Researcher: The target is MshE, an MSHA biogenesis protein from Gammaproteobacteria.

Target sequence: MKASDIHIEPDDTVVRIRQRVDGVLQEHVMKEKRITSALVLRLKLMSGLDISEKRIPQDGRFSVRVANHDIDIRLSTLPTQFGESVVMRLLDQSAAAIVLTTRACLKKCLLVSAI

Starting minibinder: SPSLAKEFLVYKLKEVLEDREDILEELESGKSATEEFFKLFKKILKKQGYEVEELFSAEEDIKEMKNLIKILKEFIKEVENS

Predicted complex (target, then binder):
Amino acid sequence: MKASDIHIEPDDTVVRIRQRVDGVLQEHVMKEKRITSALVLRLKLMSGLDISEKRIPQDGRFSVRVANHDIDIRLSTLPTQFGESVVMRLLDQSAAAIVLTTRACLKKCLLVSAI
Amino acid sequence: SPSLAKEFLVYKLKEVLEDREDILEELESGKSATEEFFKLFKKILKKQGYEVEELFSAEEDIKEMKNLIKILKEFIKEVENS
Repeated sequence: MKASDIHIEPDDTVVRIRQRVDGVLQEHVMKEKRITSALVLRLKLMSGLDISEKRIPQDGRFSVRVANHDIDIRLSTLPTQFGESVVMRLLDQSAAAIVLTTRACLKKCLLVSAI
Repeated sequence: SPSLAKEFLVYKLKEVLEDREDILEELESGKSATEEFFKLFKKILKKQGYEVEELFSAEEDIKEMKNLIKILKEFIKEVENS
């Protein structure tokens, strides 16, 4: 099993992407914090979360189909003083995976806006 | 009353429309950050041995949100004129 956690953590002026690869923590810094909120919005759309709710934790999931199987991605949001943080857990056990594509996320967004 | 129900529906639809226009603006302004993350995400998957195809398109999400907004605007006009 190749499980990996990806953390998207807003800070005062930047957003930090942290991941563990083979036990080694790696970090990527996105310096344009103000435009990085769209990343969280996109991940919420893909995970079927409430894109208008930013003040409570939310949990969702989506799948990415790769050539020979599905990767299930569990996603959690957590409000912080600098914005919403996101944790993505990649699970390489595709037997339980549900395929959610960009189109499926947009269809669910249409459903929510009708309510 | 049917007139009050129509007015309430139009009001709620316009609230949704405004929210979706704000979301579209945010998606457009952050397109490059989203693309940067998904390039990183693809690299992570490739390091774990997966054959990754192009599965994410910020442009498609923006296009679909624009179409939703257009449909919603047209629907609101039809309700107002009914």

Modeller: All structures and changes in binding discussed here are computed, and none has been confirmed by measurement.

Researcher: Take the starting binder as the template. Its L27, in the first helix, rests against target L41. Does L27V leave predicted binding better or worse?

Modeller: Neither; it looks about equal, so the template stays. Valine only grazes target A38, and binder E26 loses its salt bridge to target K54. Those contacts seem to contribute little here.

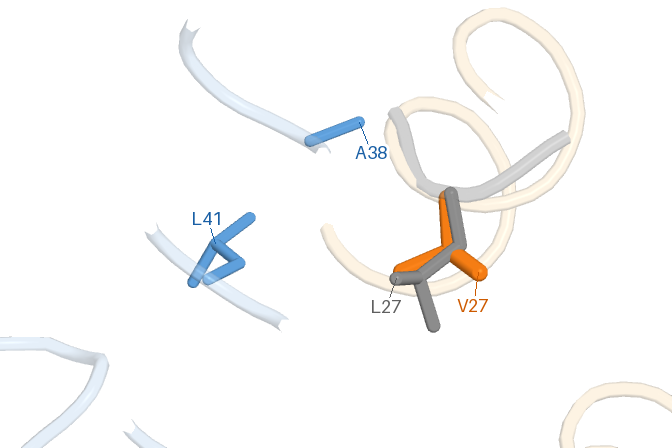
The L27V swap beside target A38 and L41, with the old side chain gray, the new one orange and target residues blue. In every panel, a dashed line is a polar contact in that particular model; the text goes by what most predictions agree on, which may be fewer bonds.

Researcher: Binder Q48, late in the first helix, lies against target K2 and hydrogen-bonds to target S4. My claim is that Q48E binds better. Agree or disagree?

Modeller: Disagree; it is predicted to bind worse, and has no reliable placement on the target. Glutamate keeps the shape but cannot donate a hydrogen bond, and its charge may be costly to shield from water, even near a lysine.

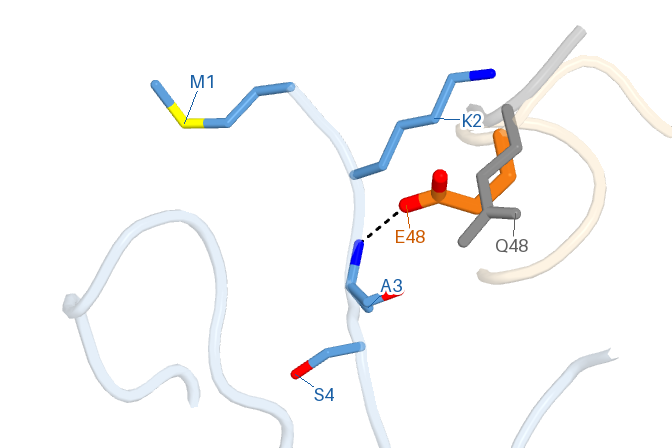
Q48E with target M1, K2, A3 and S4.

Researcher: Binder G30, in the first helix, just brushes target I35 and A38. Is G30L harmful or helpful?

Modeller: Very harmful, according to the prediction, which finds no convincing bound arrangement. Glycine probably lets the binder's helix lie close to the target's, leaving no room for leucine.

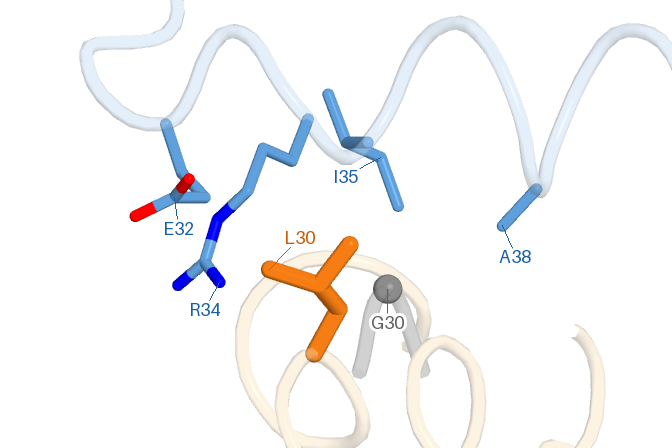
G30L with target E32, R34, I35 and A38.

Researcher: Binder I23, earlier in that helix, nestles against target L41 and I51. Tell me whether I23L binds better or worse than the template.

Modeller: Predicted binding is about the same, so I23 stays. Leucine keeps the contact with target L41 and gives up I51, suggesting that the exact shape of this hydrophobic side chain matters little.

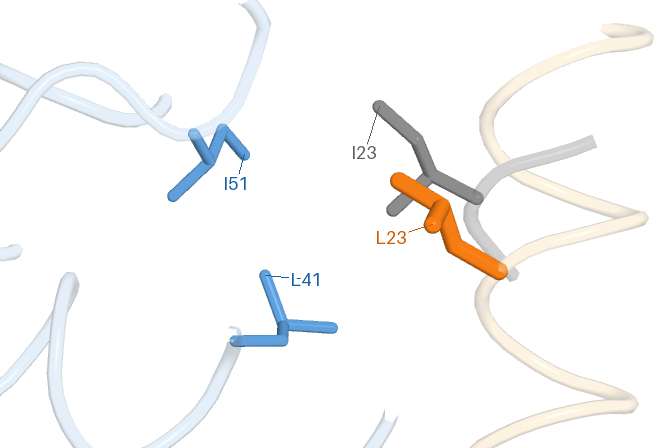
I23L with target L41 and I51.

Researcher: G30M/D61Q changes that glycine near target I35 and A38, along with a second-helix aspartate that forms a salt bridge with target R42. I claim it beats the template. Do you agree?

Modeller: No, it is expected to bind far worse, and its position on the target is uncertain. Methionine may crowd the interface as leucine seemed to, while glutamine removes the charge pairing. Either could be responsible.

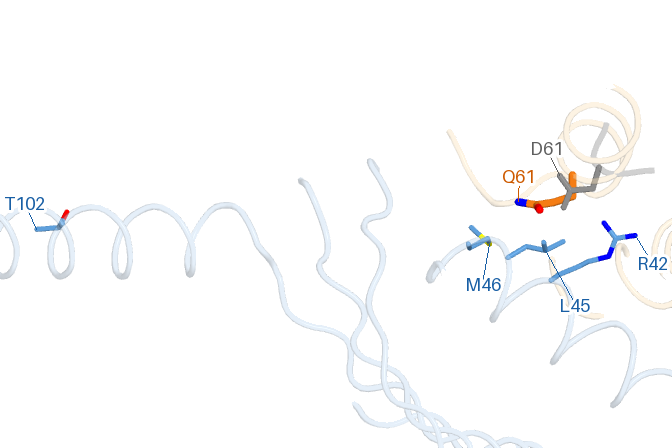
D61Q with target R42, L45, M46 and T102.

Researcher: Binder R20 lightly touches target I51, S52, C109 and S113. Binder F37, also in the first helix, sits among target I6, I8, I17, L39 and M88. Does R20I/F37I harm or help?

Modeller: It does great harm to predicted binding, with no trustworthy complex emerging. Isoleucine might fit that hydrophobic patch poorly, or suit the more polar surroundings of binder position 20 badly. This variant cannot separate the two.

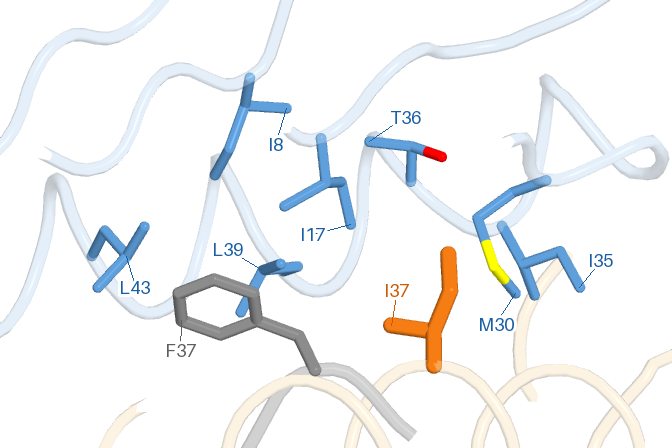
F37I with target I8, I17, M30, I35, L39 and nearby residues.

Researcher: G30F puts an aromatic ring where the glycine skims target I35 and A38. Better or worse?

Modeller: Far worse in the prediction, again without a dependable pose. Leucine and phenylalanine each do this alone, and the methionine variant agrees, so lack of space is the likely explanation.

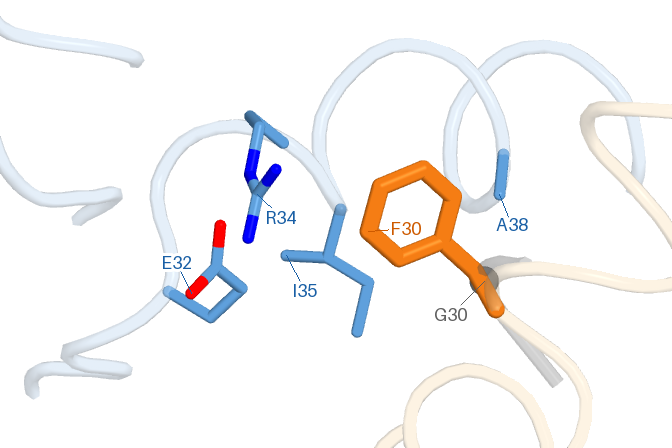
G30F with target E32, R34, I35 and A38.

Researcher: R20G/A58I removes the arginine near target I51 and S52 and enlarges a second-helix alanine that grazes target R42. Suppose I say it binds better.

Modeller: I disagree; computed binding is far worse, and the binder cannot be placed with confidence. Glycine could loosen the first helix, or isoleucine could crowd target R42, but neither swap is isolated.

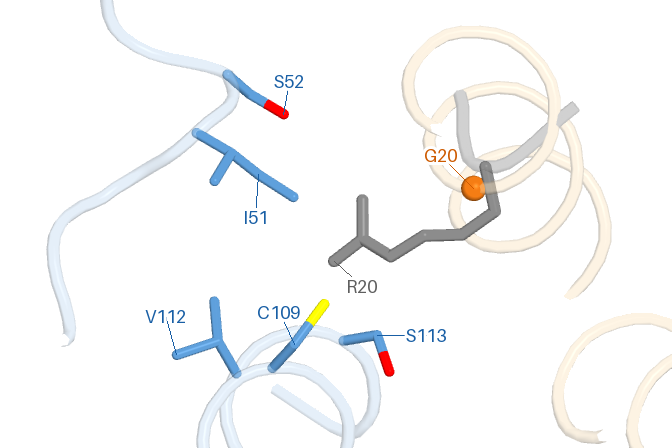
R20G, with the variant laid onto the earlier design's pose, near target I51, S52, C109, V112 and S113.

Researcher: Binder I44, in the first helix, lies against target I6 and Q19. Is I44Q harmful or helpful?

Modeller: Harmful, the model suggests, and it gives no reliable bound structure. Glutamine could in principle hydrogen-bond to target Q19, but covering the hydrophobic I6 is probably worth more.

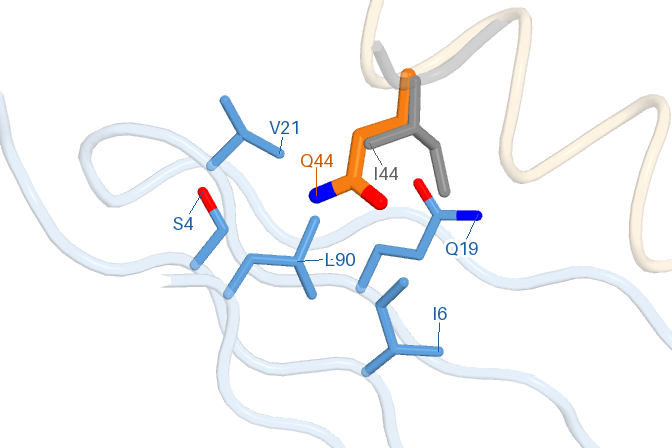
I44Q with target S4, I6, Q19, V21 and L90.

Researcher: R20A/A33V shortens the same arginine near target S52 and enlarges a first-helix alanine resting on target I35. Does that leave binding better or worse?

Modeller: Neither; it is predicted to be about equal, and the template is unchanged. The binder shifts, with V33 reaching target M30, I35 and L39, and A20 grazing target L41. Binder D19 trades its hydrogen bond to target S52 for a salt bridge to K54, which binder E26 loses. Gains and losses may cancel, and the arginine seems dispensable in this combination.

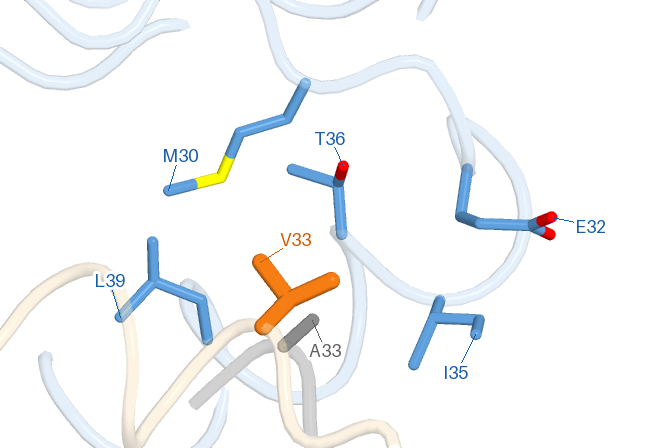
A33V with target M30, E32, I35, T36 and L39.

Researcher: Binder S29, in the first helix, brushes target I35, and binder F56, in the loop between the helices, leans on target M46. My claim is that S29E/F56V is the better binder. Agree or disagree?

Modeller: Agree; it is predicted to bind far better and becomes the template. E29 makes no lasting target contact, while the backbone of V56 hydrogen-bonds to target R42. Binder L27 also gains target L45, and binder F37 gains target M30. A smaller loop residue may let the binder settle more snugly, though the credit cannot be divided between the swaps.

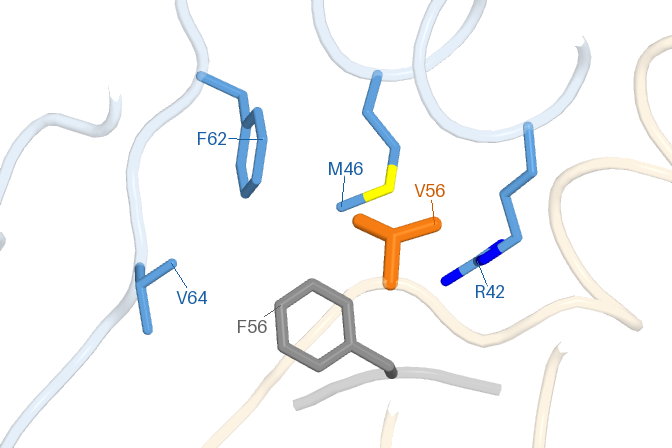
F56V with target R42, M46, F62 and V64.

Researcher: In this template, binder E26 hydrogen-bonds to target S37 and lies along L41. Is E26A harmful or helpful?

Modeller: Apparently harmful to predicted binding. Alanine only just reaches target A38 and L41, and a new contact between binder E54 and target R65 does not compensate. Glutamate probably supplies both the length to cover the leucine and a polar tip for its neighbours.

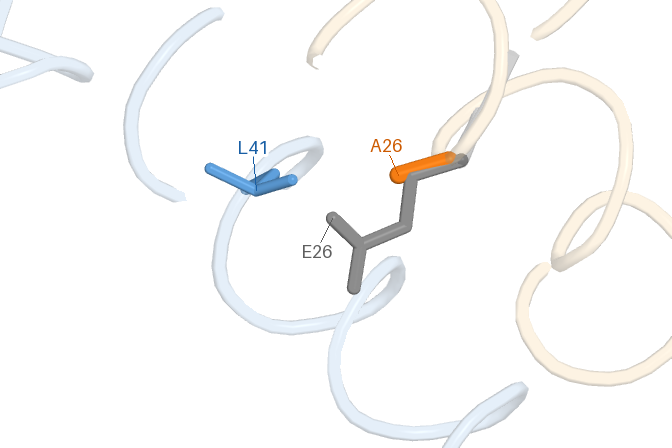
E26A beside target L41, with the old binder laid onto the new pose.

Researcher: Binder E64, in the second helix, has no persistent target contact in the template. Tell me whether E64D binds better or worse.

Modeller: Better, by the prediction, so it joins the template. Aspartate makes no lasting contact either. Elsewhere, binder T34 gains a hydrogen bond to target R42, and binder L27 loses target L45. The effect may be indirect; the swapped residue's contacts do not explain it.

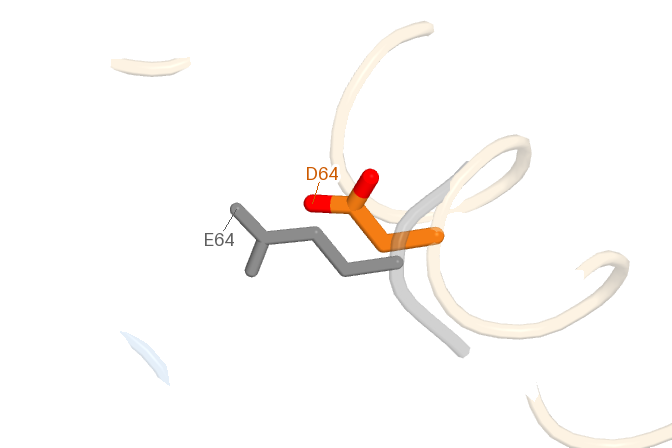
E64D, with no target residue close enough to be drawn.

Researcher: Binder A33 still rests on target I35. I claim A33G improves on the template. Do you agree?

Modeller: Yes, it is expected to bind better and is carried forward. Glycine only skims target M30 and I35, so added contact is not the explanation. Losing the methyl group might ease the helix's approach, but valine was tolerated here in an earlier, shifted variant, so this is no strict size limit.

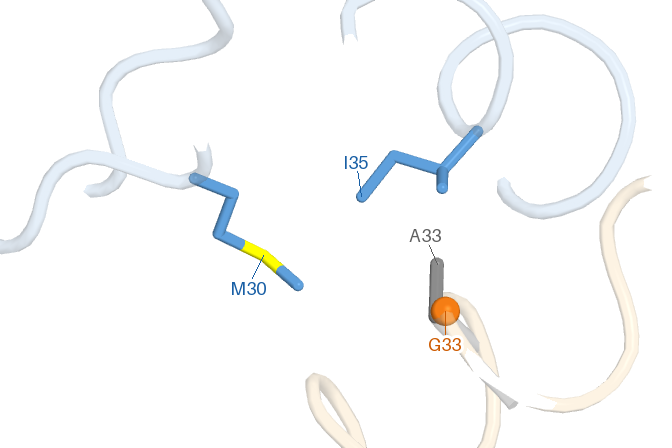
A33G with target M30 and I35.

Researcher: Binder T34 touches target A38 and L39 and hydrogen-bonds to R42. In the binder's loop, Y50 lies against target M1, V66, I71 and L90 and hydrogen-bonds to D92. Does T34I/Y50R harm or help?

Modeller: It harms predicted binding. I34 still touches target A38 and R42 but cannot make the side-chain hydrogen bond. R50 keeps target V66 and I71, loses the bond to D92 and brings positive charge near target K2. Salt bridges from binder E26 to target K54 and binder E35 to target R42 also disappear. Either swap could account for the decline.

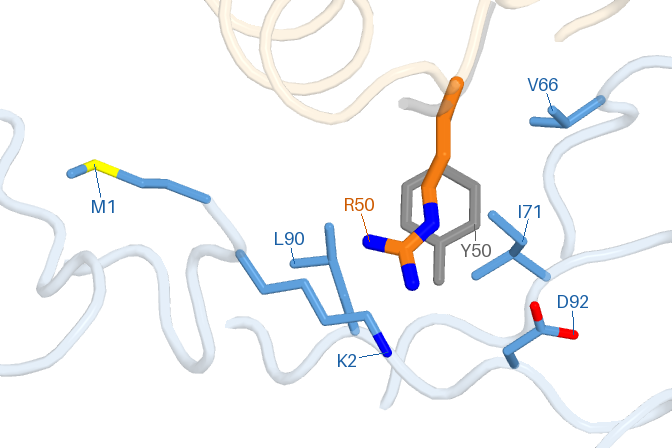
Y50R with target M1, K2, V66, I71, L90 and D92.

Researcher: Binder F37 now sits among target I8, I17, M30, L39 and M88. Does F37V leave binding better or worse?

Modeller: Neither; the prediction is about level, and phenylalanine stays. Valine keeps target I17, M30 and L39, while binder F41 picks up target I8 and L39 and lets go of V64. That neighbouring ring seems to compensate. It also cautions against blaming F37I alone for the R20I/F37I result, although the template differed then.

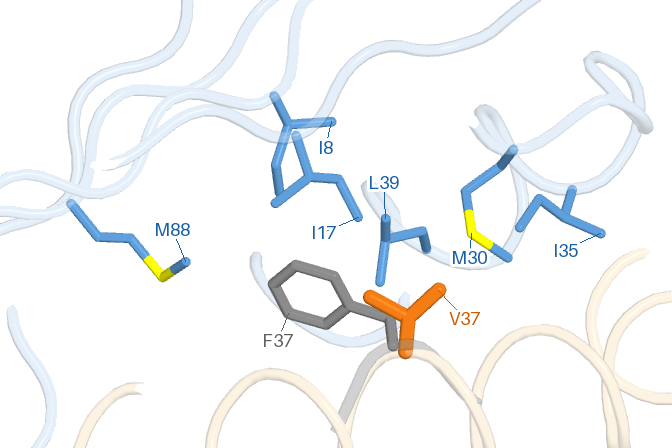
F37V with target I8, I17, M30, I35, L39 and M88.

Researcher: Binder L27 still rests against target L41. Say I claim that L27W binds better. Agree or disagree?

Modeller: Disagree; it is predicted to bind far worse, with no credible docked arrangement. Since valine was tolerated earlier, the site probably accepts a smaller side chain but cannot house tryptophan's large ring system.

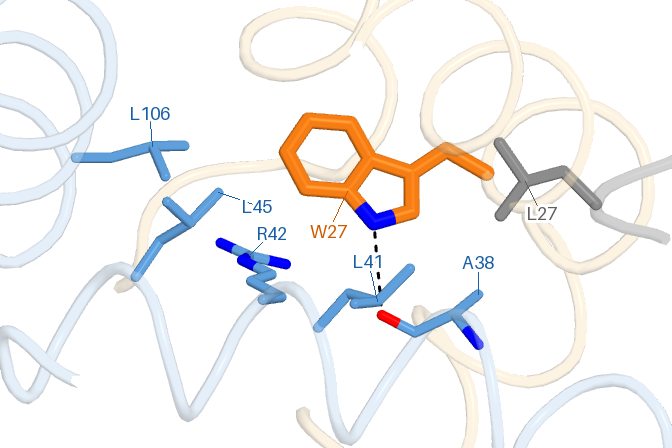
L27W with target A38, L41, R42, L45 and L106.

Researcher: Binder L40, in the first helix, lies against target I17 and H28. Is L40E harmful or helpful?

Modeller: Harmful, going by the model. Glutamate loses target I17 and barely reaches H28, and binder F41 slips off target V64. A charge is probably a poor replacement for leucine at the rim of this hydrophobic patch.

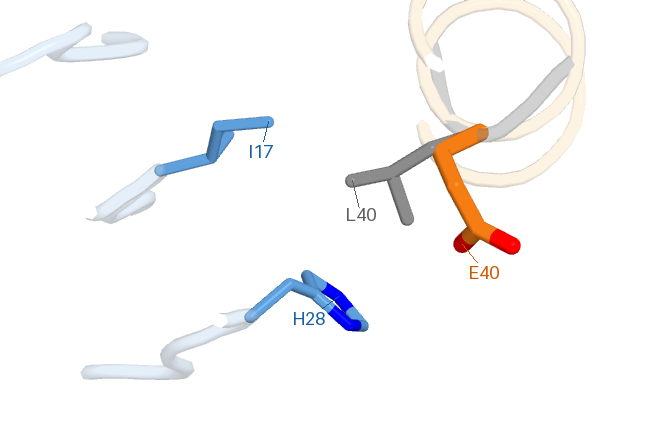
L40E with target I17 and H28.

Researcher: Which design comes out best overall?

Modeller: The one carrying S29E/A33G/F56V/E64D. It is predicted to bind far better than the starting binder, with a confidently modelled interface.

Its sequence: SPSLAKEFLVYKLKEVLEDREDILEELEEGKSGTEEFFKLFKKILKKQGYEVEELVSAEEDIKDMKNLIKILKEFIKEVENS

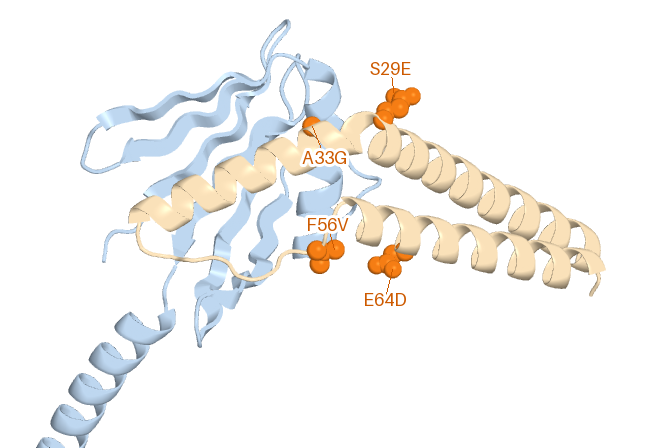
The whole final complex, with the target pale blue, the binder pale orange and side chains that differ from the start shown as orange spheres.

Researcher: What does this target want from a binder?

Modeller: The predictions favor a helix with a hydrophobic face, formed by binder F37, F38, L40, F41, I44 and L45, covering the target's strands around I6, I17, M88 and L90 and its helix around L39 and L43. Valine can serve at binder position 37, while F38, F41 and L45 are supported by their contacts alone. Medium-sized aliphatic residues suit binder positions 23 and 27, against target L41, and glycine is favored at 30 and 33, beside target I35.

Around that core, the predictions favor polar partners: binder Q48 for target S4, Y50 for target D92, and E26 near target S37 and K54. Target R42 is a hub, met by binder T34, E35, D61 and the backbone of V56, though those bonds are not tested singly. Binder E29 and V56 are favored as a pair, and D64 for reasons its contacts leave unclear.

The changes to avoid, as modelled, are bulk at binder position 30, tryptophan at 27, charged or polar replacements at 40 and 44, glutamate at 48, and trimming E26 to alanine.